# Fitting a helical minibinder to an IraD/Gp25-like domain

The site on this IraD/Gp25-like domain-containing protein posed a problem of mixed chemistry. Its strands and an adjoining loop presented tyrosines, prolines and aliphatic side chains among acidic and basic groups. The 80-residue helical binder had to cover nonpolar surface while accommodating polar neighbours that are costly to strip of water.

All structures and binding outcomes here were computed by a model, and none was measured.

Target sequence: MSQDFVGAGWAFPLGVGSQGGIALVRREVELEQAMRLILATYPGERPMRPEFGSRIRDFVFRPSNMETIAELSHEVRKALLRWEPRVDIEIVDVNPDPYSAGTLYIDIRYRIKDTNDRRNLVFPFYSIPEDGSDY

Starting binder sequence: DMSGETPEQKPLRERFTELLYAIASARGERASPEEIGEFIRFLFENFKDYEEVERILEEALRRGFTLRELREELRRRARR

Here is the predicted structure of the unmutated complex.
Amino acid sequence: MSQDFVGAGWAFPLGVGSQGGIALVRREVELEQAMRLILATYPGERPMRPEFGSRIRDFVFRPSNMETIAELSHEVRKALLRWEPRVDIEIVDVNPDPYSAGTLYIDIRYRIKDTNDRRNLVFPFYSIPEDGSDY
Amino acid sequence: DMSGETPEQKPLRERFTELLYAIASARGERASPEEIGEFIRFLFENFKDYEEVERILEEALRRGFTLRELREELRRRARR
């Protein structure tokens, strides 16, 4: 059976890629890391770039209702549009963790403009909803 | 604030969840939390080498497997 992705050494021959193939993989990784940085940074945290980042942390104590999810999705789209010009954001979905209340997974589907490739990025978001504790 | 589990146990389940959602999304699938939870349960019930499982999930994402294709592959590995 040739089911050994990892178990019998590597199932994916990394050394057979062209130098162009390796450069594309690195560029895609760097692009993903740039988008993660935008989402993980709150404006003002970088004194030399006070506007950089996103305000998704404003949603940490918000309830996980449809309105809040739409607003969170909009904030994600807005931040990436502003700070990552190499992509078009096609879809932003928010999925709950199956076991941990308050943990959400922001699923970002994007298109890389210069290659027209479609990729996705899943970014975890840890909220603390205030349901039931407000009297 | 909530990391009450051991580091390998809690980050591992969340990392699997993140990878499974990413795999589904890369193929345009909408996986429900129930489907993801069932997949997570399957992984923990059938595998002990979680570093190997993580590597398999990461490569499935890179190669564009569907969750169905991935589950079939993992079932074959679980049977030995």

Each round made replacements in the working design, meaning the best binder up to that point.

## Round 1: R30E and I36L

Binder Arg30, in a loop, grazed target Asp93, while Ile36 in helix 2 rested on target Pro98. Note on R30E with I36L: predicted binding went down sharply.

The variant could not be placed reliably and was dropped. Glutamate may have repelled Asp93, or leucine may have fitted Pro98 poorly, but the effects were not separated.

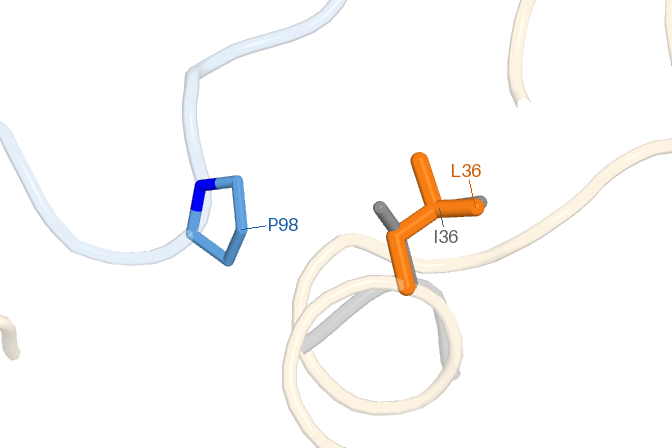
I36L overlaid on the earlier pose beside target Pro98, with the old side chain gray, the new one orange and the target blue. Each close-up shows one of several predicted models, with close polar atoms joined by dashes; the description keeps to bonds found in a majority of the models.

## Round 2: E14I and A22Q

In binder helix 1, Glu14 hydrogen-bonded to target Tyr126. Ala22 touched target Val122 and bonded through its backbone to target Asn120. Within the binder, the E14I and A22Q changes increased predicted affinity for the target.

Ile14 lay against target Tyr105 and Tyr126. Gln22 kept alanine's contacts and added a hydrogen bond to the Asn120 backbone. Better cover of the aromatic rings, the extra bond or both could have helped. Both replacements entered the working design.

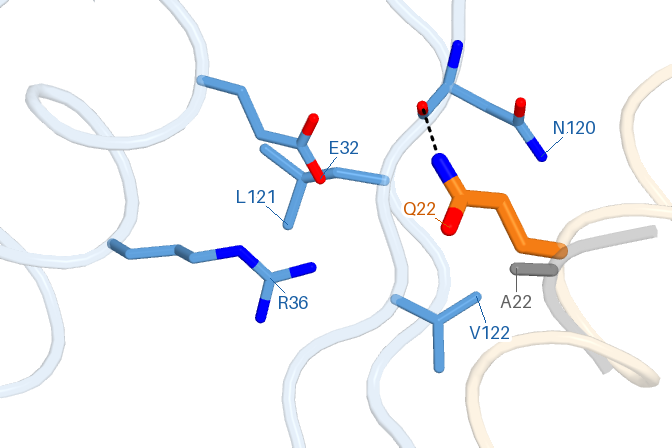
A22Q with target Glu32, Arg36, Asn120, Leu121 and Val122.

## Round 3: T17Y and I40F

Binder Thr17 in helix 1 sat against target Tyr105, and Ile40 in helix 2 against target Tyr99. Tried T17Y with I40F; binding dropped steeply, per model.

No dependable complex emerged, and neither replacement was kept. Added aromatic bulk at either position may have overfilled a close-fitting interface.

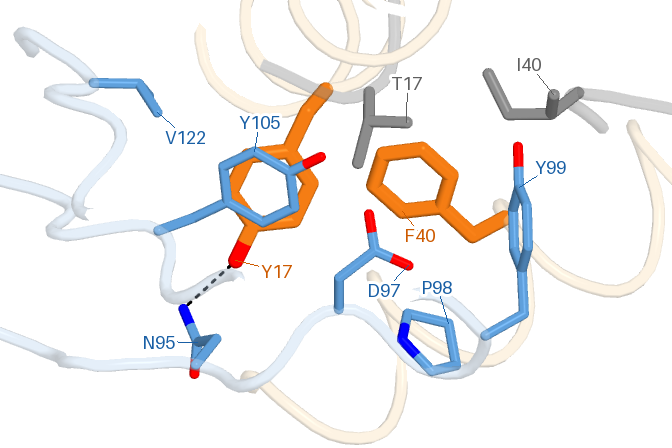
T17Y and I40F with target Pro98, Tyr99, Tyr105 and their neighbours.

## Round 4: I14P

Binder Ile14 covered target Tyr105 and Tyr126. Versus the working design, the I14P variant was predicted to be much the weaker binder.

Its placement was uncertain, and isoleucine stayed. Proline lacks the amide hydrogen used in helical hydrogen bonds, so it may have distorted helix 1 as well as shrinking the nonpolar contact.

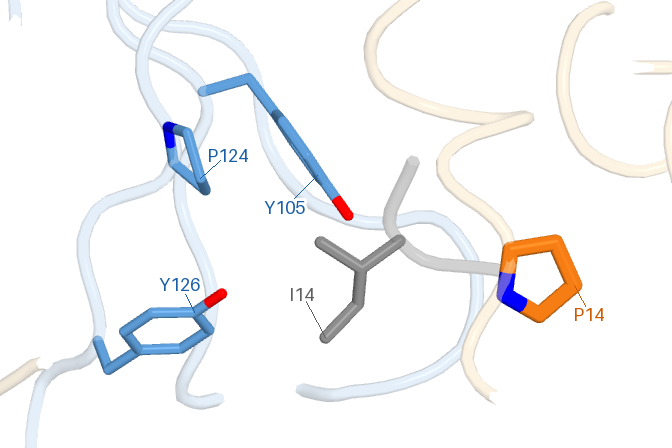
I14P overlaid on the earlier pose, with target Tyr105, Pro124 and Tyr126.

## Round 5: T17I and Q22A

Binder Thr17 touched target Tyr105, and Gln22 engaged target Asn120 and Val122. Bottom line on T17I with Q22A: far poorer predicted binding.

The pair gave no trustworthy pose and was discarded. Alanine could not supply glutamine's side-chain hydrogen bond, but the starting design had docked with Ala22. That cast some suspicion on the larger, hydroxyl-free Ile17 without isolating it.

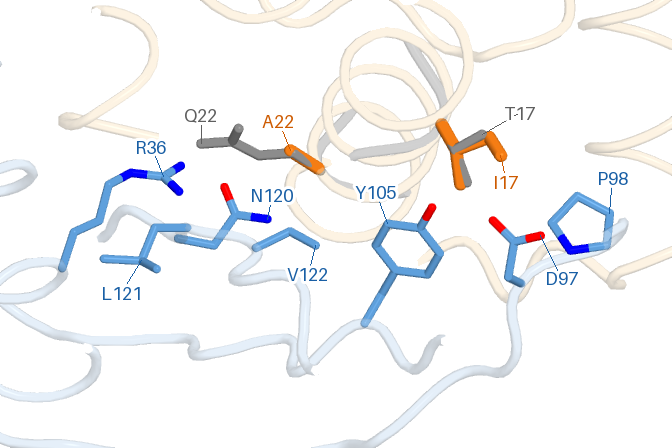
T17I and Q22A overlaid on the earlier pose, with target residues including Tyr105, Asn120 and Val122.

## Round 6: Y21W and R30K

Binder Tyr21 in helix 1 lay on target Asn95 and Tyr105 and hydrogen-bonded to the backbone of target Pro96. Arg30 brushed target Asp93. Note on Y21W with R30K: modelled binding went down.

Trp21 kept the packing but lost the hydrogen bond, and Lys30 found no lasting partner. Binder Ile36 left target Pro98, although binder Arg41 gained a bond to target Tyr99. The larger ring apparently could not stand in for tyrosine's hydroxyl, though R30K may have contributed. Neither was retained.

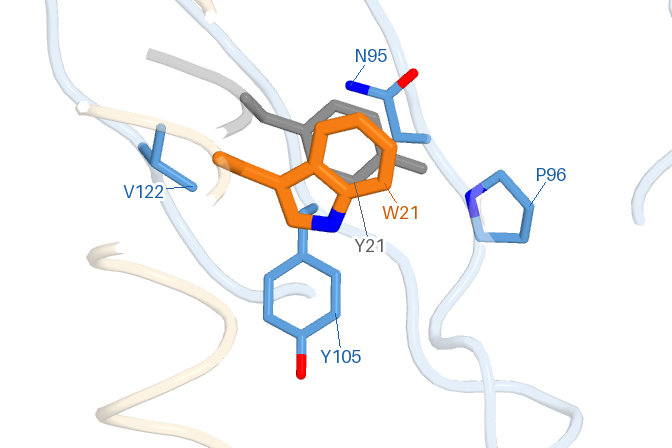
Y21W with target Asn95, Pro96, Tyr105 and Val122.

## Round 7: Y21I and R30M

Binder Tyr21, bonded to target Pro96, and Arg30, near target Asp93, were replaced again. The Y21I and R30M changes decreased the binder's computed affinity.

Ile21 touched target Asn95, Tyr105 and Val122, while Met30 made no persistent contact. The pose shifted: binder Glu18 lost its salt bridge to target Arg36 and met target Pro124, and binder Pro33 reached target Pro98. Both Tyr21 variants lacked the Pro96 bond, suggesting that it mattered, but both also lacked Arg30. The working design stood.

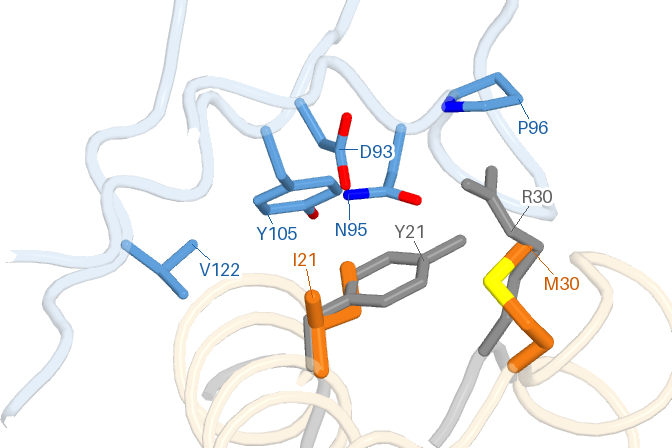
Y21I and R30M with target Asp93, Asn95, Pro96, Tyr105 and Val122.

## Round 8: R13V

Binder Arg13 in helix 1 formed a salt bridge with target Asp97 and leaned on target Tyr99. Tried R13V; binding fell heavily, per model.

No reliable pose remained, and arginine stayed. This single replacement tied the loss to position 13, probably because valine had neither the charge to pair with Asp97 nor the length to lie along Tyr99.

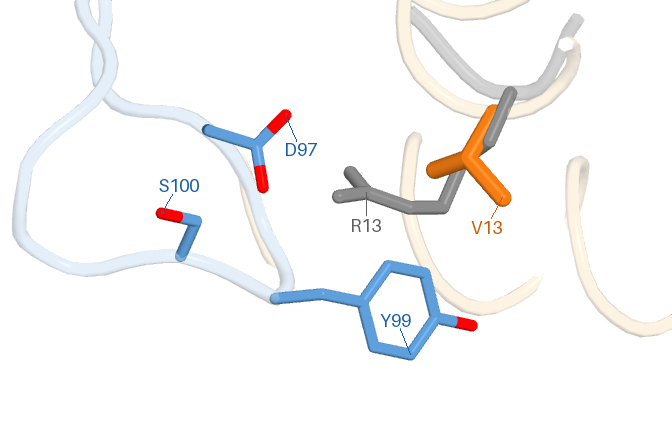
R13V overlaid on the earlier pose, with target Asp97, Tyr99 and Ser100.

## Round 9: R13V and A26H

Binder Arg13 held target Asp97 and Tyr99, while Ala26, late in helix 1, scarcely reached target Asn120. Versus the working design, the variant with R13V and A26H was expected to bind far more weakly.

It could not be docked with confidence and was set aside. Whatever histidine contributed, it did not make up for losing Arg13.

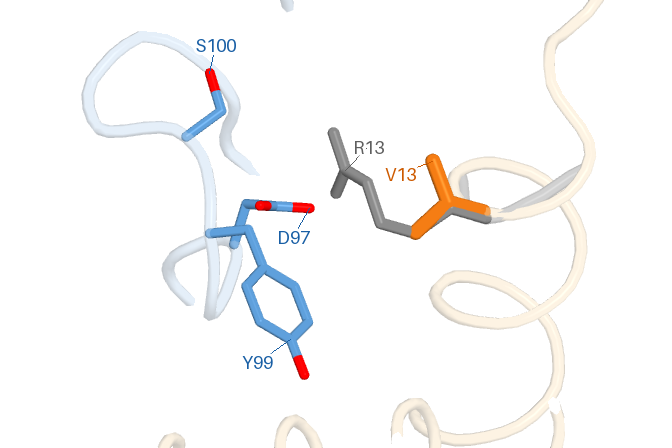
R13V from the paired variant, overlaid on the earlier pose near target Asp97, Tyr99 and Ser100.

## Round 10: S3P and A26R

Binder Ser3, in the N-terminal loop, had no regular target partner, and Ala26 only skimmed target Asn120. Bottom line on S3P with A26R: improved predicted binding.

Arg26 formed a salt bridge with target Glu32 and hydrogen-bonded to both the side chain and backbone of Asn120, despite the nearby positive charge of target Arg119. Pro3 made no steady contact, but binder Asp1 gained bonds to target Tyr99 and Ser100, and binder Arg41 to Tyr99. Arginine's reach offered one explanation, and stiffening of the terminus by proline another. Both were carried forward.

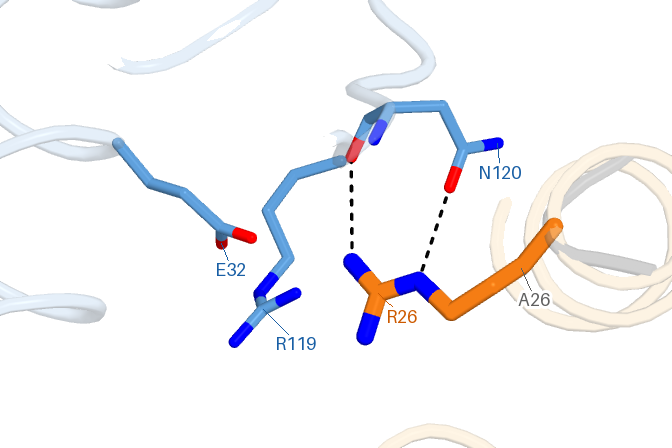
A26R with target Glu32, Arg119 and Asn120, the old binder overlaid on the new pose.

## Round 11: D1S

Binder Asp1 shared a backbone-to-backbone hydrogen bond with target Tyr99 and also bonded to target Ser100. Note on D1S: computed binding stayed about level.

Ser1 kept only the backbone bond, suggesting that the Ser100 contact was worth little. The working design retained Asp1.

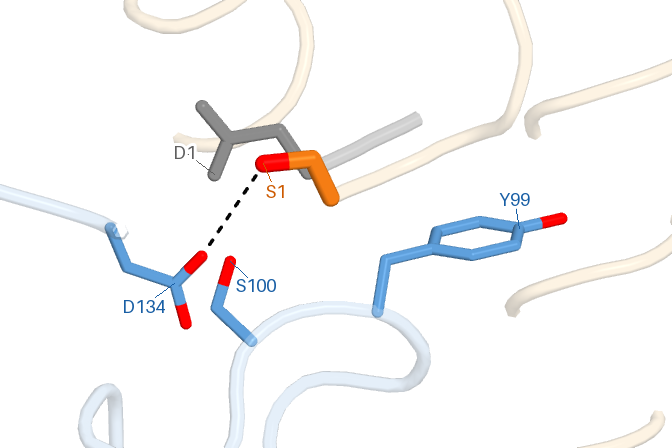
D1S with target Tyr99, Ser100 and Asp134.

## Round 12: T17K

Binder Thr17 was seated against target Tyr105. Within the binder, the T17K change greatly decreased predicted affinity.

The model found no convincing arrangement, and threonine stayed. Burying a charge may have been costly, but limited room would better account for the tyrosine, isoleucine and lysine variants together. Only lysine was tested alone.

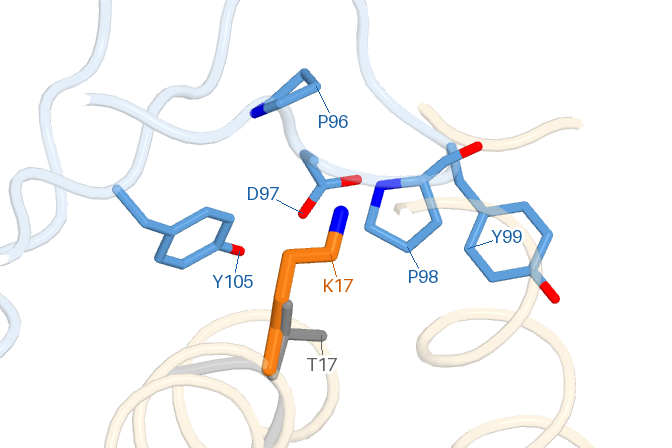
T17K overlaid on the earlier pose, with target Pro96 through Tyr99 and Tyr105.

## Round 13: R41K

Binder Arg41 in helix 2 hydrogen-bonded to target Tyr99. Tried R41K; binding held roughly steady, per model.

Lys41 made only glancing contact with Tyr99, so the bond appeared dispensable, perhaps because water could replace it. The replacement was not adopted.

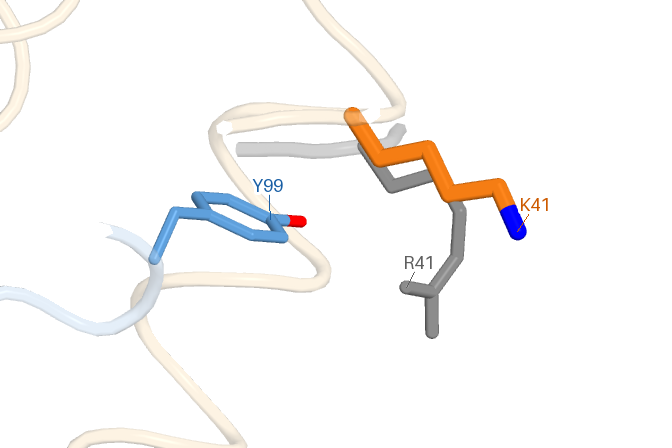
R41K beside target Tyr99.

## Round 14: R26K

Binder Arg26 engaged target Glu32 and Asn120, close to target Arg119. Versus the working design, the R26K variant was predicted to be about as good a binder.

Lys26 merely brushed Asn120, so the contacts did not readily explain the tie. The result cautioned against crediting round 10 to arginine's particular bonds. Arg26 stayed.

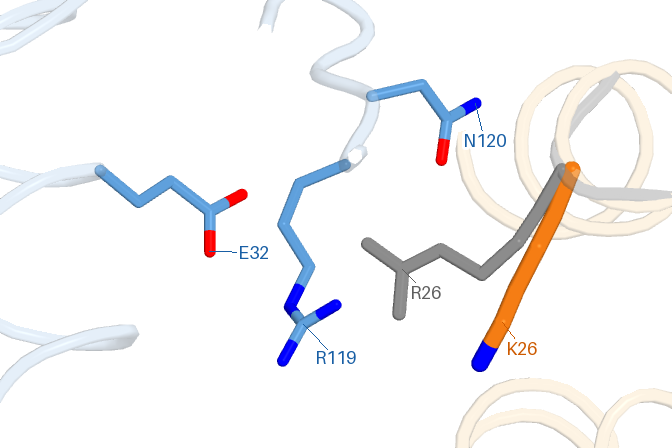
R26K with target Glu32, Arg119 and Asn120.

## Round 15: R13M and E73P

Binder Arg13 contacted target Asp97 and Tyr99 and by now also bonded to target Ser100. Glu73 in binder helix 4 had no stable target contact. Bottom line on R13M with E73P: much poorer modelled binding.

The pose was unresolved and the pair was rejected. Methionine could not form the salt bridge, and proline may separately have disrupted helix 4.

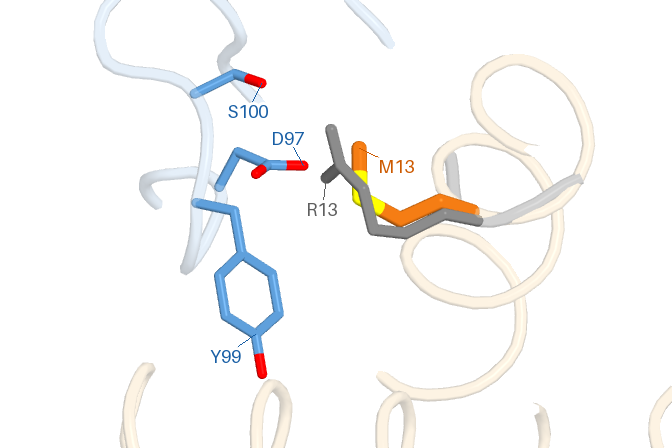
R13M overlaid on the earlier pose, with target Asp97, Tyr99 and Ser100.

## Round 16: E18Q

Binder Glu18 in helix 1 formed a salt bridge with target Arg36 and lay against target Tyr105 and Val122. Note on E18Q: predicted binding went up.

Gln18 gave up the salt bridge, kept the packing, reached target Pro124 and hydrogen-bonded to the Val122 backbone. An amide can donate a hydrogen bond and is cheaper to bury than a carboxylate, which probably outweighed the lost ion pair. E18Q joined the working design.

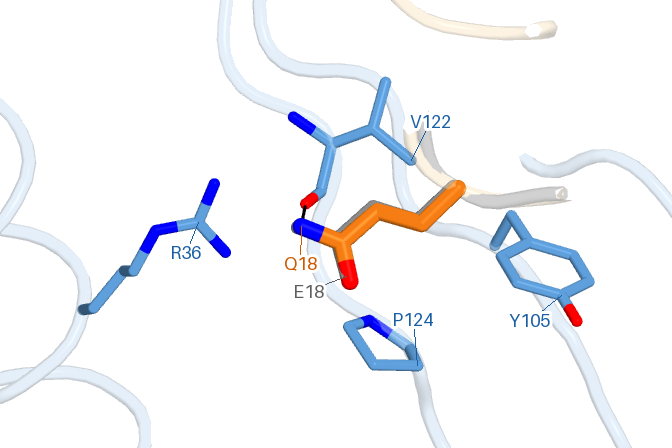
E18Q with target Arg36, Tyr105, Val122 and Pro124.

## Round 17: G28N and G37P

Binder Gly28, in a loop, had no consistent target contact, while Gly37 in helix 2 bonded through its backbone to target Tyr99. The G28N and G37P changes sharply decreased the binder's expected affinity.

Asn28 grazed target Arg109, and Pro37 pressed on target Pro98 and Tyr99 without the hydrogen bond. Binder Pro33 and Ile40 came off target Pro96 and Tyr99, respectively, and binder Arg26 lost its bond to the target's Asn120 backbone. Proline plausibly wedged helix 2 away, though the loop may also have needed glycine's flexibility. Both glycines stayed.

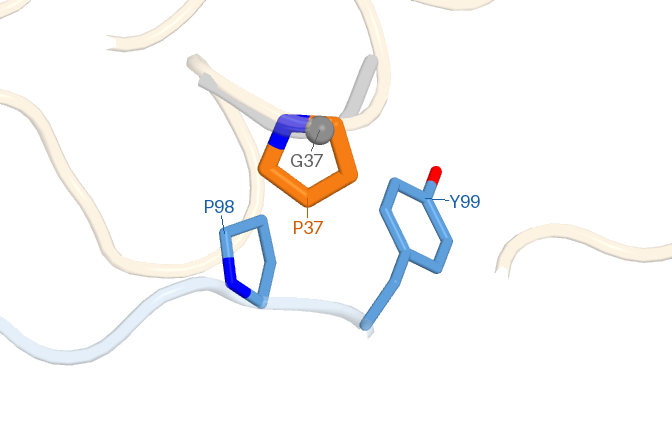
G37P with target Pro98 and Tyr99, the old binder overlaid on the new pose.

## Round 18: R13L and I14M

Binder Arg13 engaged target Asp97, Tyr99 and Ser100, and Ile14 spanned target Tyr105 and Tyr126. Tried R13L with I14M; binding dropped by a wide margin, per model.

Leu13 touched only Tyr99 and Met14 only Tyr126, while binder Asp1 lost its hydrogen bonds to the target. Binder Arg26 no longer sat near target Arg119, but any relief was insufficient. The missing Asp97 salt bridge fitted the other Arg13 results, although Met14 may have added to the cost. Neither was kept.

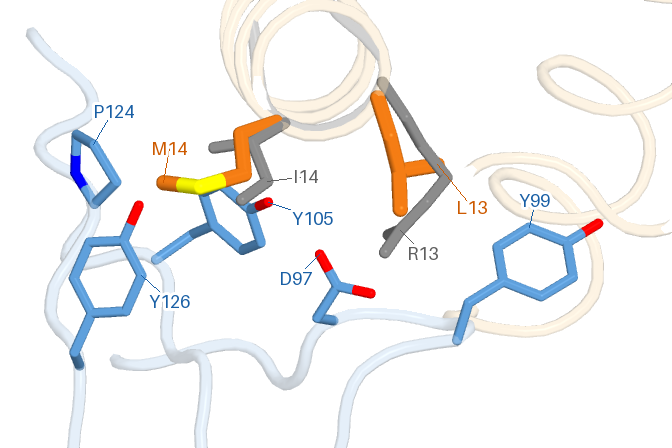
R13L and I14M with target Asp97, Tyr99, Tyr105, Pro124 and Tyr126, the old binder overlaid on the new pose.

## The design with S3P, E14I, E18Q, A22Q and A26R

The working design from round 16 was the best overall. Its interface was modelled with confidence, and it was predicted to bind far better than the start.

Final binder sequence: DMPGETPEQKPLRIRFTQLLYQIASRRGERASPEEIGEFIRFLFENFKDYEEVERILEEALRRGFTLRELREELRRRARR

In this complex, binder Met2 and Pro3 rested on target Tyr99. Binder Gln22 also bonded to target Glu32, while binder Arg26 made its salt bridge with target Glu28.

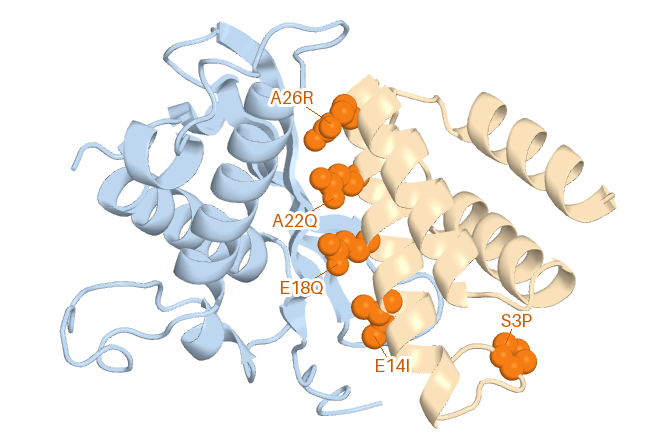
The final complex, with the target pale blue, the binder pale orange and side chains that differ from the start as orange spheres.

## What this target wants from a binder

The predictions favored an interface carried mainly by binder helix 1. The clearest preferences were arginine at position 13, facing target Asp97, and compact threonine at 17, against target Tyr105. Neutral glutamine at 18, bonding to the target's Val122 backbone, was preferred over a salt-bridging glutamate.

Paired replacements gave more tentative support to nonpolar isoleucine at 14 against the target's tyrosines, tyrosine at 21 reaching the target's Pro96 backbone, and glutamine at 22 beside target Asn120. Arginine and lysine served about equally at 26. In helix 2, the favored designs kept Pro33, Ile36, Gly37 and Ile40 fitted around the target loop bearing Pro98 and Tyr99, while binder positions 1 and 41 tolerated the polar replacements tried.

The predictions argued against removing the charge at 13, enlarging 17 or putting proline at 14. With less certainty, they also disfavored losing the hydroxyl at 21, adding bulk against the target loop and introducing proline elsewhere within the binder's helices.